# Mutating a minibinder against a NodB homology domain

The target was the NodB homology domain-containing protein from Candidatus Andersenbacteria.

Target sequence: MRGILTLVFDDGYKDVYDAVIPLLKKYRIRAVFAVPLSPMNTRIENEVVESVDHWQKTAEQEGHELAAHGITHHNLTTLSHTQLIEELAVPVKQLSAQTLVYPGGAYNDNVLTEAKKLYRAARTVKFGLESIPPLKPFELKTINYTKKNFSLARANLYALVAYLQNKWCIETFHMIRNRHSAMKHAVSLDDLEAHLDFIASIPISTLPIRNVINEYEK

Starting binder: PSAEEILKFLLKLFAGSSEDDKYYELLMRARPEKSTASKLIKFAESMLEEFEELDEEDDDDDDDDDD

The two are predicted to dock like this:
């Protein structure tokens, strides 16, 4: 097996739950969903999120990883020490989470220190491919796709090069919407499906973050 | 992987998209059916390097702020 791809969907949007979960089942792909425990008014960026209970049930049934994304989705670097500990530790207990995804991509040395006590890995928003095993498992890099920067050719090429170089490509998505959406983080469902078709056509392994860390990080 | 397998994957990369016709033409001009695996890998890496430059130029920080 050569190269690894990981799909990460941040924020737990209901439209992702409704559209992407069945699509991943069709392709027999396990992915990562980073879900905050108690987003304000059941919305993030004014979009509806799916309940944590439904995410937990589906992830258990279908083998997806739930990554911690804080409780309230606040920037971790702005919290008091007591607030930071609670924001990091409660999701570990409630989700049995092994992986953190930094809310807003925000972290500093203090956040890193506390995350290392509680998690096995953490993903940033820093651009790039990772080695296998990763050199900095608490600063995992990603290719963060938005409406503006996603193209099918670009996404397929990152996956292909990860295979050819025996590297780990961590892809990040937020919203999956039809092509007519004005949301800046949205990628179309048709584009995602075409990308999954390409992934299925190359011999790259698709794994959740926890599986890569448990297999290759000792 | 073999050169034949790598070429197959590169050709699939271009399937269904006209936006990348320049890279397809560059690949085909290099007589890819006679290329080594190393040369085909370098071609893919060169494409990626160009895409990475475009990503850096666009420098979109929207993903750093989920709040």

All structures and effects described here were computed with a structural model, so they are plausible but untested predictions.

## The target's Leu164 and the binder's tail

Round 1 tried p.Ile6Gly in the binder's helix 1, where isoleucine packed against the target's Leu164. Predicted binding came out far weaker than for the reference, which was the starting design. The model found no reliable pose. Glycine probably cost both a closely fitted hydrophobic contact and some helix stability.

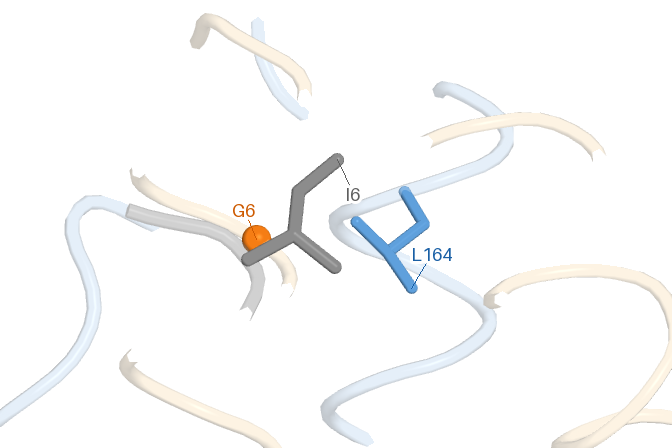
The p.Ile6Gly site beside Leu164, with the old side chain in gray, the new one in orange and target residues in blue. Only one of the repeated predictions is pictured each time, with dashes for its possible hydrogen bonds; some don't hold up in repeat predictions, and the text doesn't count them.

Round 2 made p.Asp67Ser at the end of the binder's acidic tail, where aspartate hydrogen-bonded to the target's His73. What this did, basically, was leave predicted binding as it was, so it was not kept. Serine only grazed the target's Glu45 and Asn46, suggesting that the original bond was dispensable.

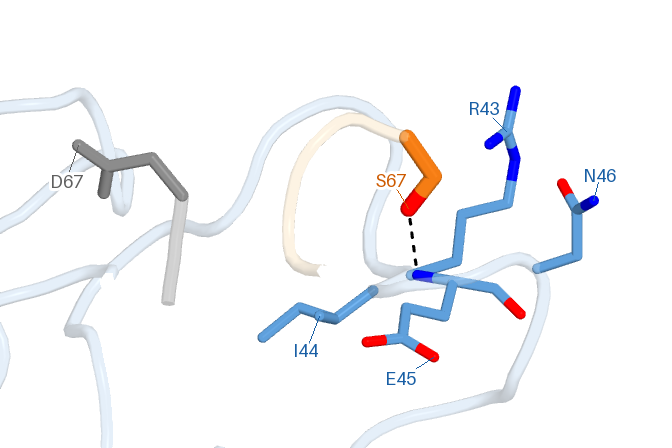
The p.Asp67Ser site near the target's Glu45 and Asn46, with the old binder overlaid on the new pose.

Round 3 tested p.Ala44Tyr in the binder's helix 3, where alanine lightly brushed the target's Leu157, Val161 and Leu164. The variant behaved in the model as a severely compromised binder. No convincing pose emerged, likely because a tyrosine ring could not fit where a methyl group had sat between the helices.

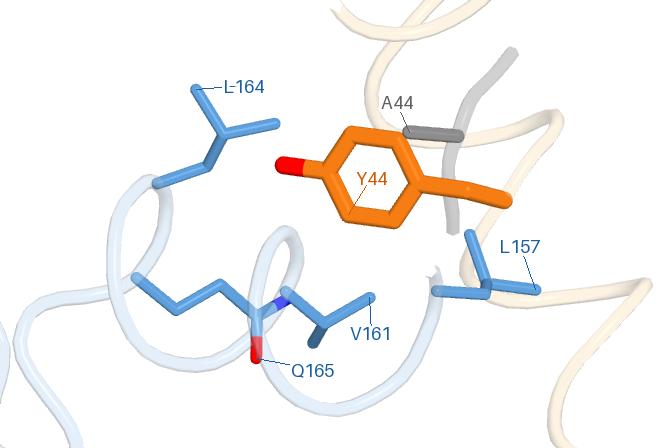
The p.Ala44Tyr site with the target's Leu157, Val161, Leu164 and Gln165.

## Helix 1 and the chain ends

Round 4 introduced p.Phe9Leu in helix 1, whose ring lay against the target's Leu160, Tyr163, Ile202 and Pro203. Binding was expected to decrease relative to the reference. The pose shifted, and leucine reached only Leu160 and Ile202. The binder's Lys12 gained a hydrogen bond to the target's Ser201, while its Leu48 lost the target's Leu157. Leucine was still hydrophobic, but apparently too small to cover the patch.

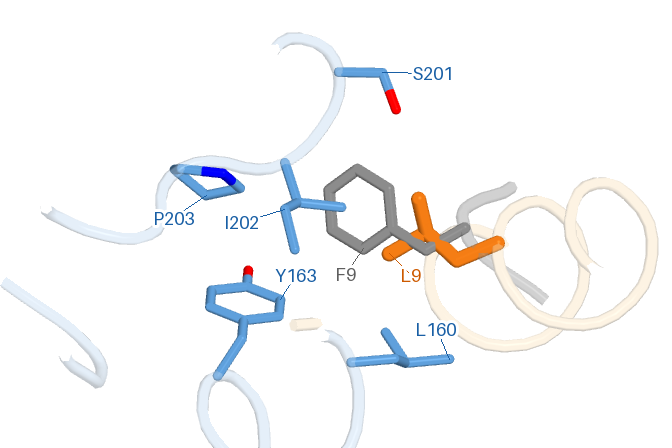
The p.Phe9Leu site among the target's Leu160, Tyr163, Ile202 and Pro203.

Round 5 made p.Asp62Ser in the tail, where aspartate scarcely touched the target's Lys184. The variant was predicted to leave the binder about as able to bind as the reference, and was set aside. Serine made no lasting contact, so the nearby opposite charges had probably contributed little.

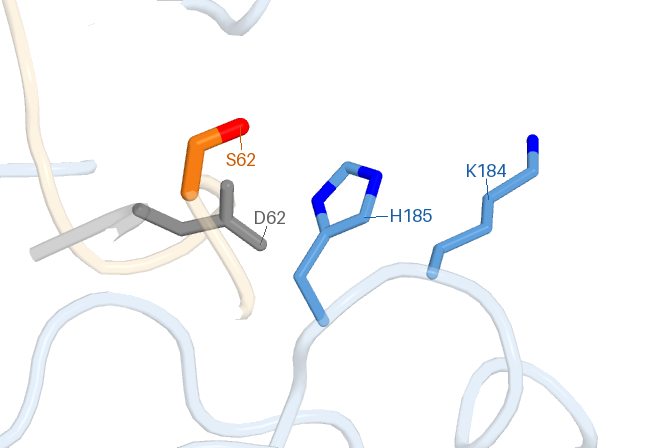
The p.Asp62Ser site near the target's Lys184 and His185.

Round 6 tried p.Phe9Gln, again replacing the ring that covered the target's Leu160, Tyr163, Ile202 and Pro203. Modelled binding came out far weaker than for the reference. Glutamine kept Leu160 and Ile202 and hydrogen-bonded to the backbone of the target's Ser201, and the binder's Lys12 swapped packing on that serine for a hydrogen bond. These bonds presumably could not repay the cost of putting a polar amide on a greasy surface.

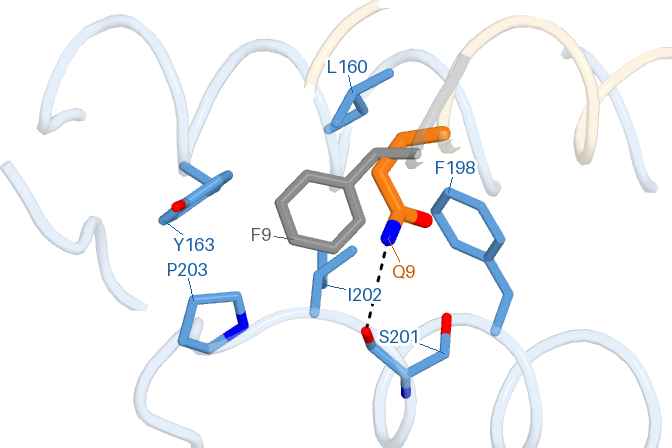
The p.Phe9Gln site with the target's Leu160, Tyr163, Ser201, Ile202 and Pro203.

Round 7 tested p.Ile6Tyr, at the isoleucine resting on the target's Leu164. Its effect was to reduce predicted binding sharply, and the model could not place the binder with confidence. Since enlarging this residue hurt as removing its side chain had, the site seemed to need a particular shape.

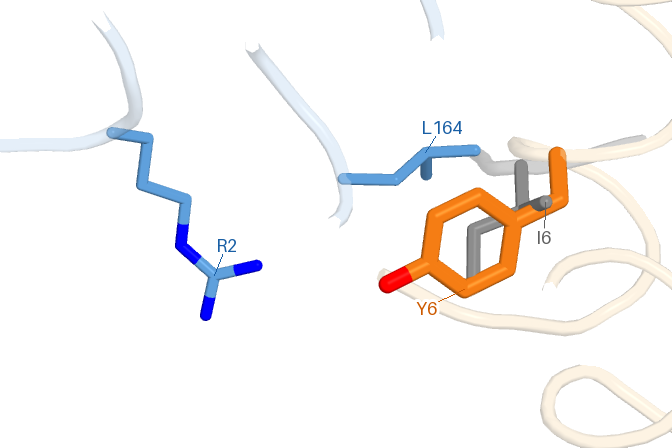
The p.Ile6Tyr site with the target's Arg2 and Leu164.

Round 8 made p.Pro1Val at the binder's N-terminus, where proline packed against the target's Arg2 and Tyr163. The variant behaved as a poorer binder in the model. Valine held on to Tyr163 but lost Arg2, perhaps because proline's compact, rigid ring fitted this edge better.

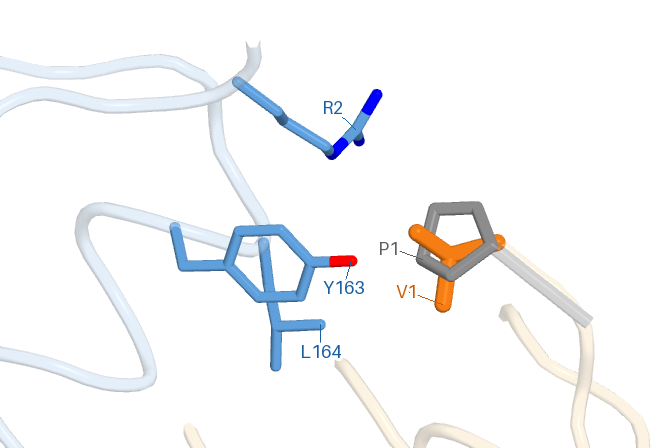
The p.Pro1Val site with the target's Arg2, Tyr163 and Leu164.

Round 9 introduced p.Asp63Thr in the tail, where aspartate had only a glancing contact with the target's Val125. Binding was expected to stay level with the reference, which remained in place. Threonine found no steady partner, consistent with a loose tail that contributed little.

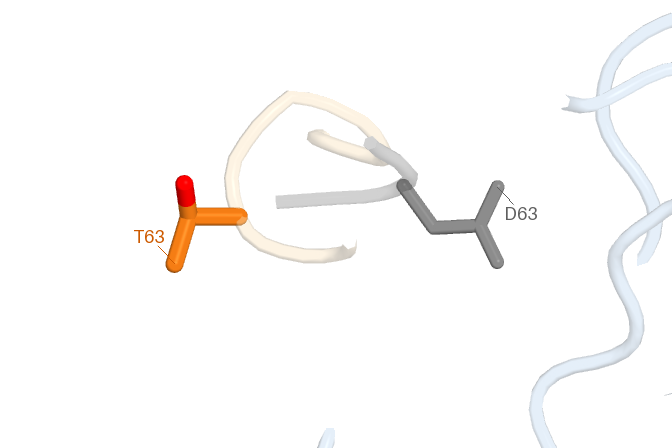
The p.Asp63Thr site, with the old binder overlaid on the new pose and no target residue close enough to draw.

Round 10 tried p.Phe9Gly, at the ring lying across the target's Leu160, Tyr163, Ile202 and Pro203. The variant was predicted to leave the binder much less able to bind, and gave no dependable pose. Together, the mutations here suggested that size and hydrophobicity both mattered, since leucine, which preserved the most of that combination, did the least harm.

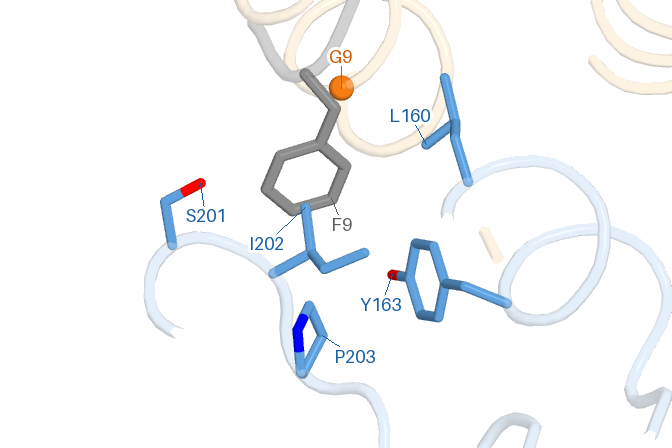
The p.Phe9Gly site with the target's Leu160, Tyr163, Ile202 and Pro203.

Round 11 tested p.Leu10Gly in helix 1, where leucine packed on the target's Leu160. Computed binding came out far weaker than for the reference. With no trustworthy pose to inspect, the likely causes were a gap in the hydrophobic interface and a floppier helix.

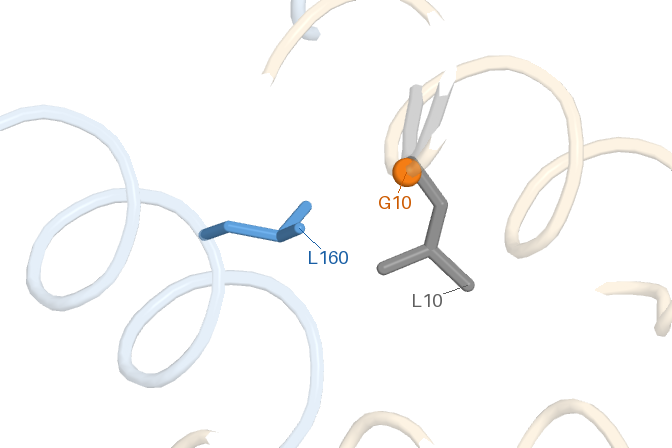
The p.Leu10Gly site beside the target's Leu160.

## The target's helical face and its margins

Round 12 made p.Ile41Arg in helix 3, where isoleucine touched the target's Leu164. This basically left predicted binding unchanged, and it was not carried forward. Arginine still packed on Leu164 and also hydrogen-bonded to its backbone. The binder's Glu45 gained packing on the target's Gln165, and its Asp67 added hydrogen bonds to the target's His73 and His174. Arginine's hydrocarbon stem probably stood in for isoleucine, while the extra bonds brought no evident benefit.

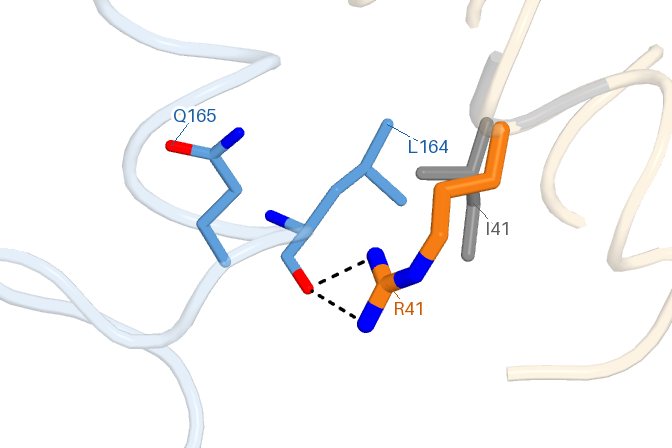
The p.Ile41Arg site with the target's Leu164 and Gln165.

Round 13 introduced p.Leu13Ile in helix 1, where leucine contacted the target's Asn156, Leu157 and Phe198. The variant behaved as an improved binder in the model and became the reference. Isoleucine kept those partners and added the target's Ala153 and Leu160, so branching closer to the backbone probably suited this hollow.

The packing also changed elsewhere. The binder's Pro1, Phe14 and Asp58 picked up the target's Leu164, Ala153 and Lys148, respectively. Its Phe9 lost the target's Tyr163 and Pro203, and its Lys12 stopped packing on the target's Ser201.

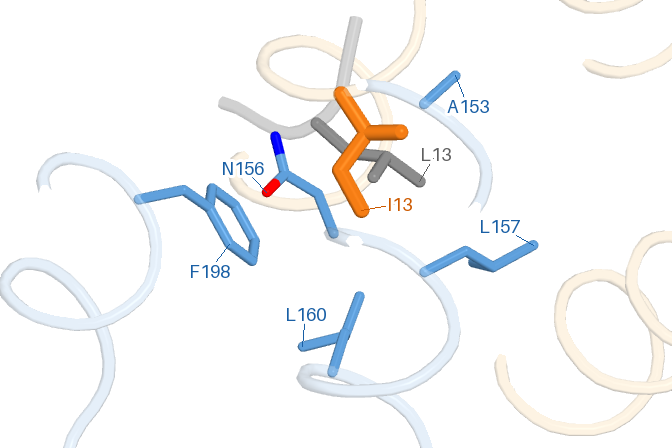
The p.Leu13Ile site among the target's Ala153, Asn156, Leu157, Leu160 and Phe198.

Round 14 tried p.Phe51Leu in helix 3, where the ring packed against the target's Arg154. Binding was expected to fall relative to the new reference. Leucine touched both Arg154 and the target's Leu157, but the binder's Pro1 and Asp58 lost their recently gained contacts. A flat aromatic face may have suited arginine better, as it can stack against the charged group.

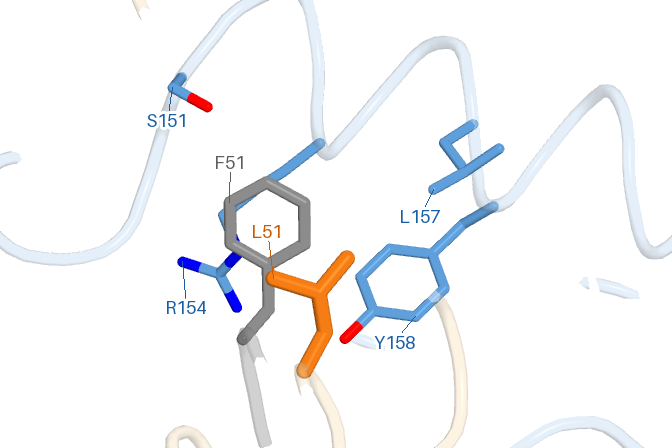
The p.Phe51Leu site with the target's Ser151, Arg154, Leu157 and Tyr158.

Round 15 tested p.Ile6Arg, once more at the isoleucine against the target's Leu164. The variant was predicted to leave the binder far less able to bind, and no credible pose was found. Arginine had been tolerated at binder position 41, against the same leucine, so position 6 probably offered less room for a long, charged side chain.

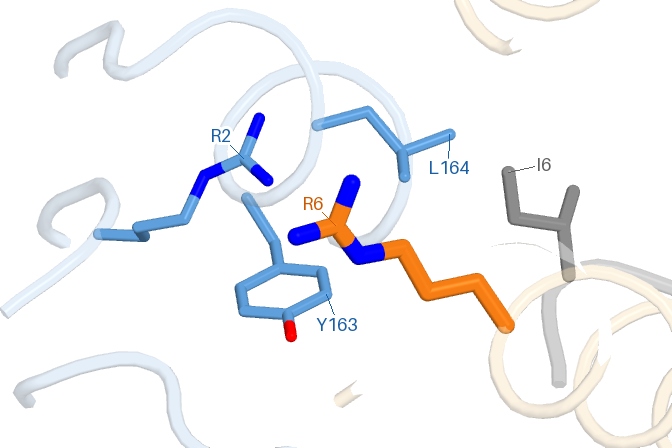
The p.Ile6Arg site with the target's Arg2, Tyr163 and Leu164.

Round 16 made p.Asp60Gln late in helix 3, where aspartate had no stable target contact. Predicted binding came out about equal to the reference, which was retained. The pose shifted and the binder's Pro1 lost the target's Leu164, but glutamine found no partner either, so this charge seemed unimportant.

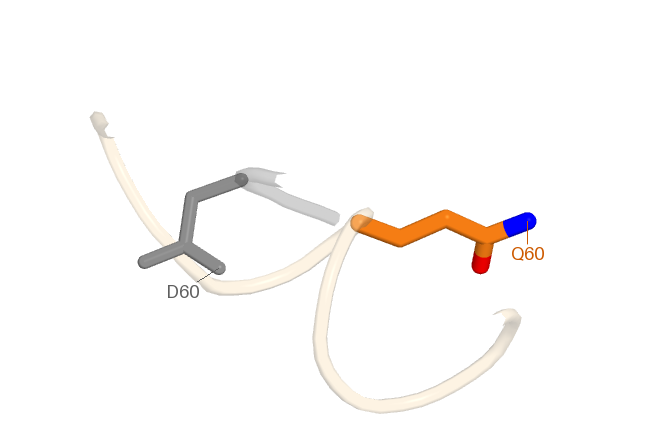
The p.Asp60Gln site, with the old binder overlaid on the new pose and no target residue within drawing range.

Round 17 introduced p.Ser17Val in the loop after helix 1, where serine just skimmed the target's Ala153. What this did was boost predicted binding greatly, and the variant became the reference. Valine also only skimmed Ala153, so its own contact did not explain the gain.

The pose shifted, however. The binder's Asp21 hydrogen-bonded to the target's Ser151, and its Tyr23 packed on the target's Ser151 and Arg154, while its Phe14 and Asp58 lost their contacts with the target's Ala153 and Lys148. Valine may have reshaped the loop and brought these new partners into reach.

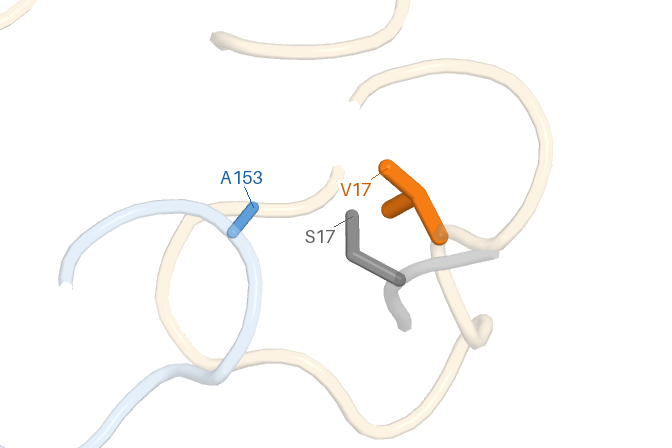
The p.Ser17Val site beside the target's Ala153.

## The whole interface

The best design was p.Leu13Ile+p.Ser17Val, predicted to bind far better than the starting binder, with a confidently modelled interface.

Final binder: PSAEEILKFLLKIFAGVSEDDKYYELLMRARPEKSTASKLIKFAESMLEEFEELDEEDDDDDDDDDD

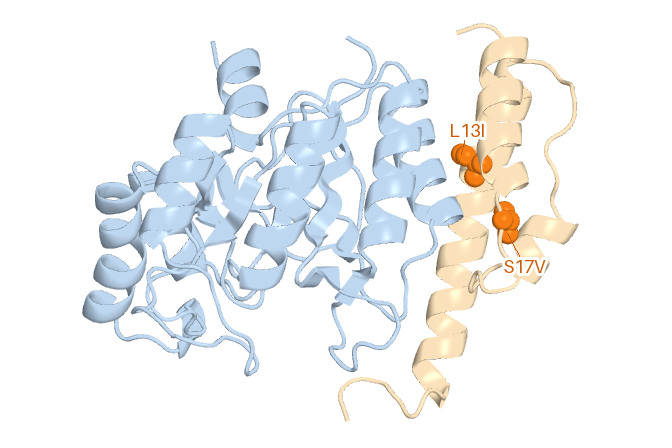
The final complex, with the target in pale blue, the binder in pale orange and the side chains changed from the start as orange spheres.

The predictions favored closely fitted hydrophobic side chains against the target's helical face from Ala153 to Leu164 and the neighboring Phe198 and Ile202. In the binder's helix 1, that meant isoleucine at 6, a large aromatic at 9, leucine at 10 and isoleucine at 13, preceded by proline at the N-terminus. Helix 3 did best with small Ala44 and aromatic Phe51, while position 41 accepted arginine. In the loop, valine at 17 was favored, probably for an indirect effect on the binder's Asp21 and Tyr23.

The binder's Met47 and Leu48 also packed on this face, and its Glu45, Glu52 and Asp55 made polar contacts with the target's Gln165, Tyr158 and Arg154, respectively, though none of these was tested by mutation.

The predictions argued against glycine at helix 1's packing positions, bulky replacements at 6 or 44, and smaller or polar residues at 9. Single changes in the acidic tail mattered little, and extra hydrogen bonds did not appear to make up for lost hydrophobic fit.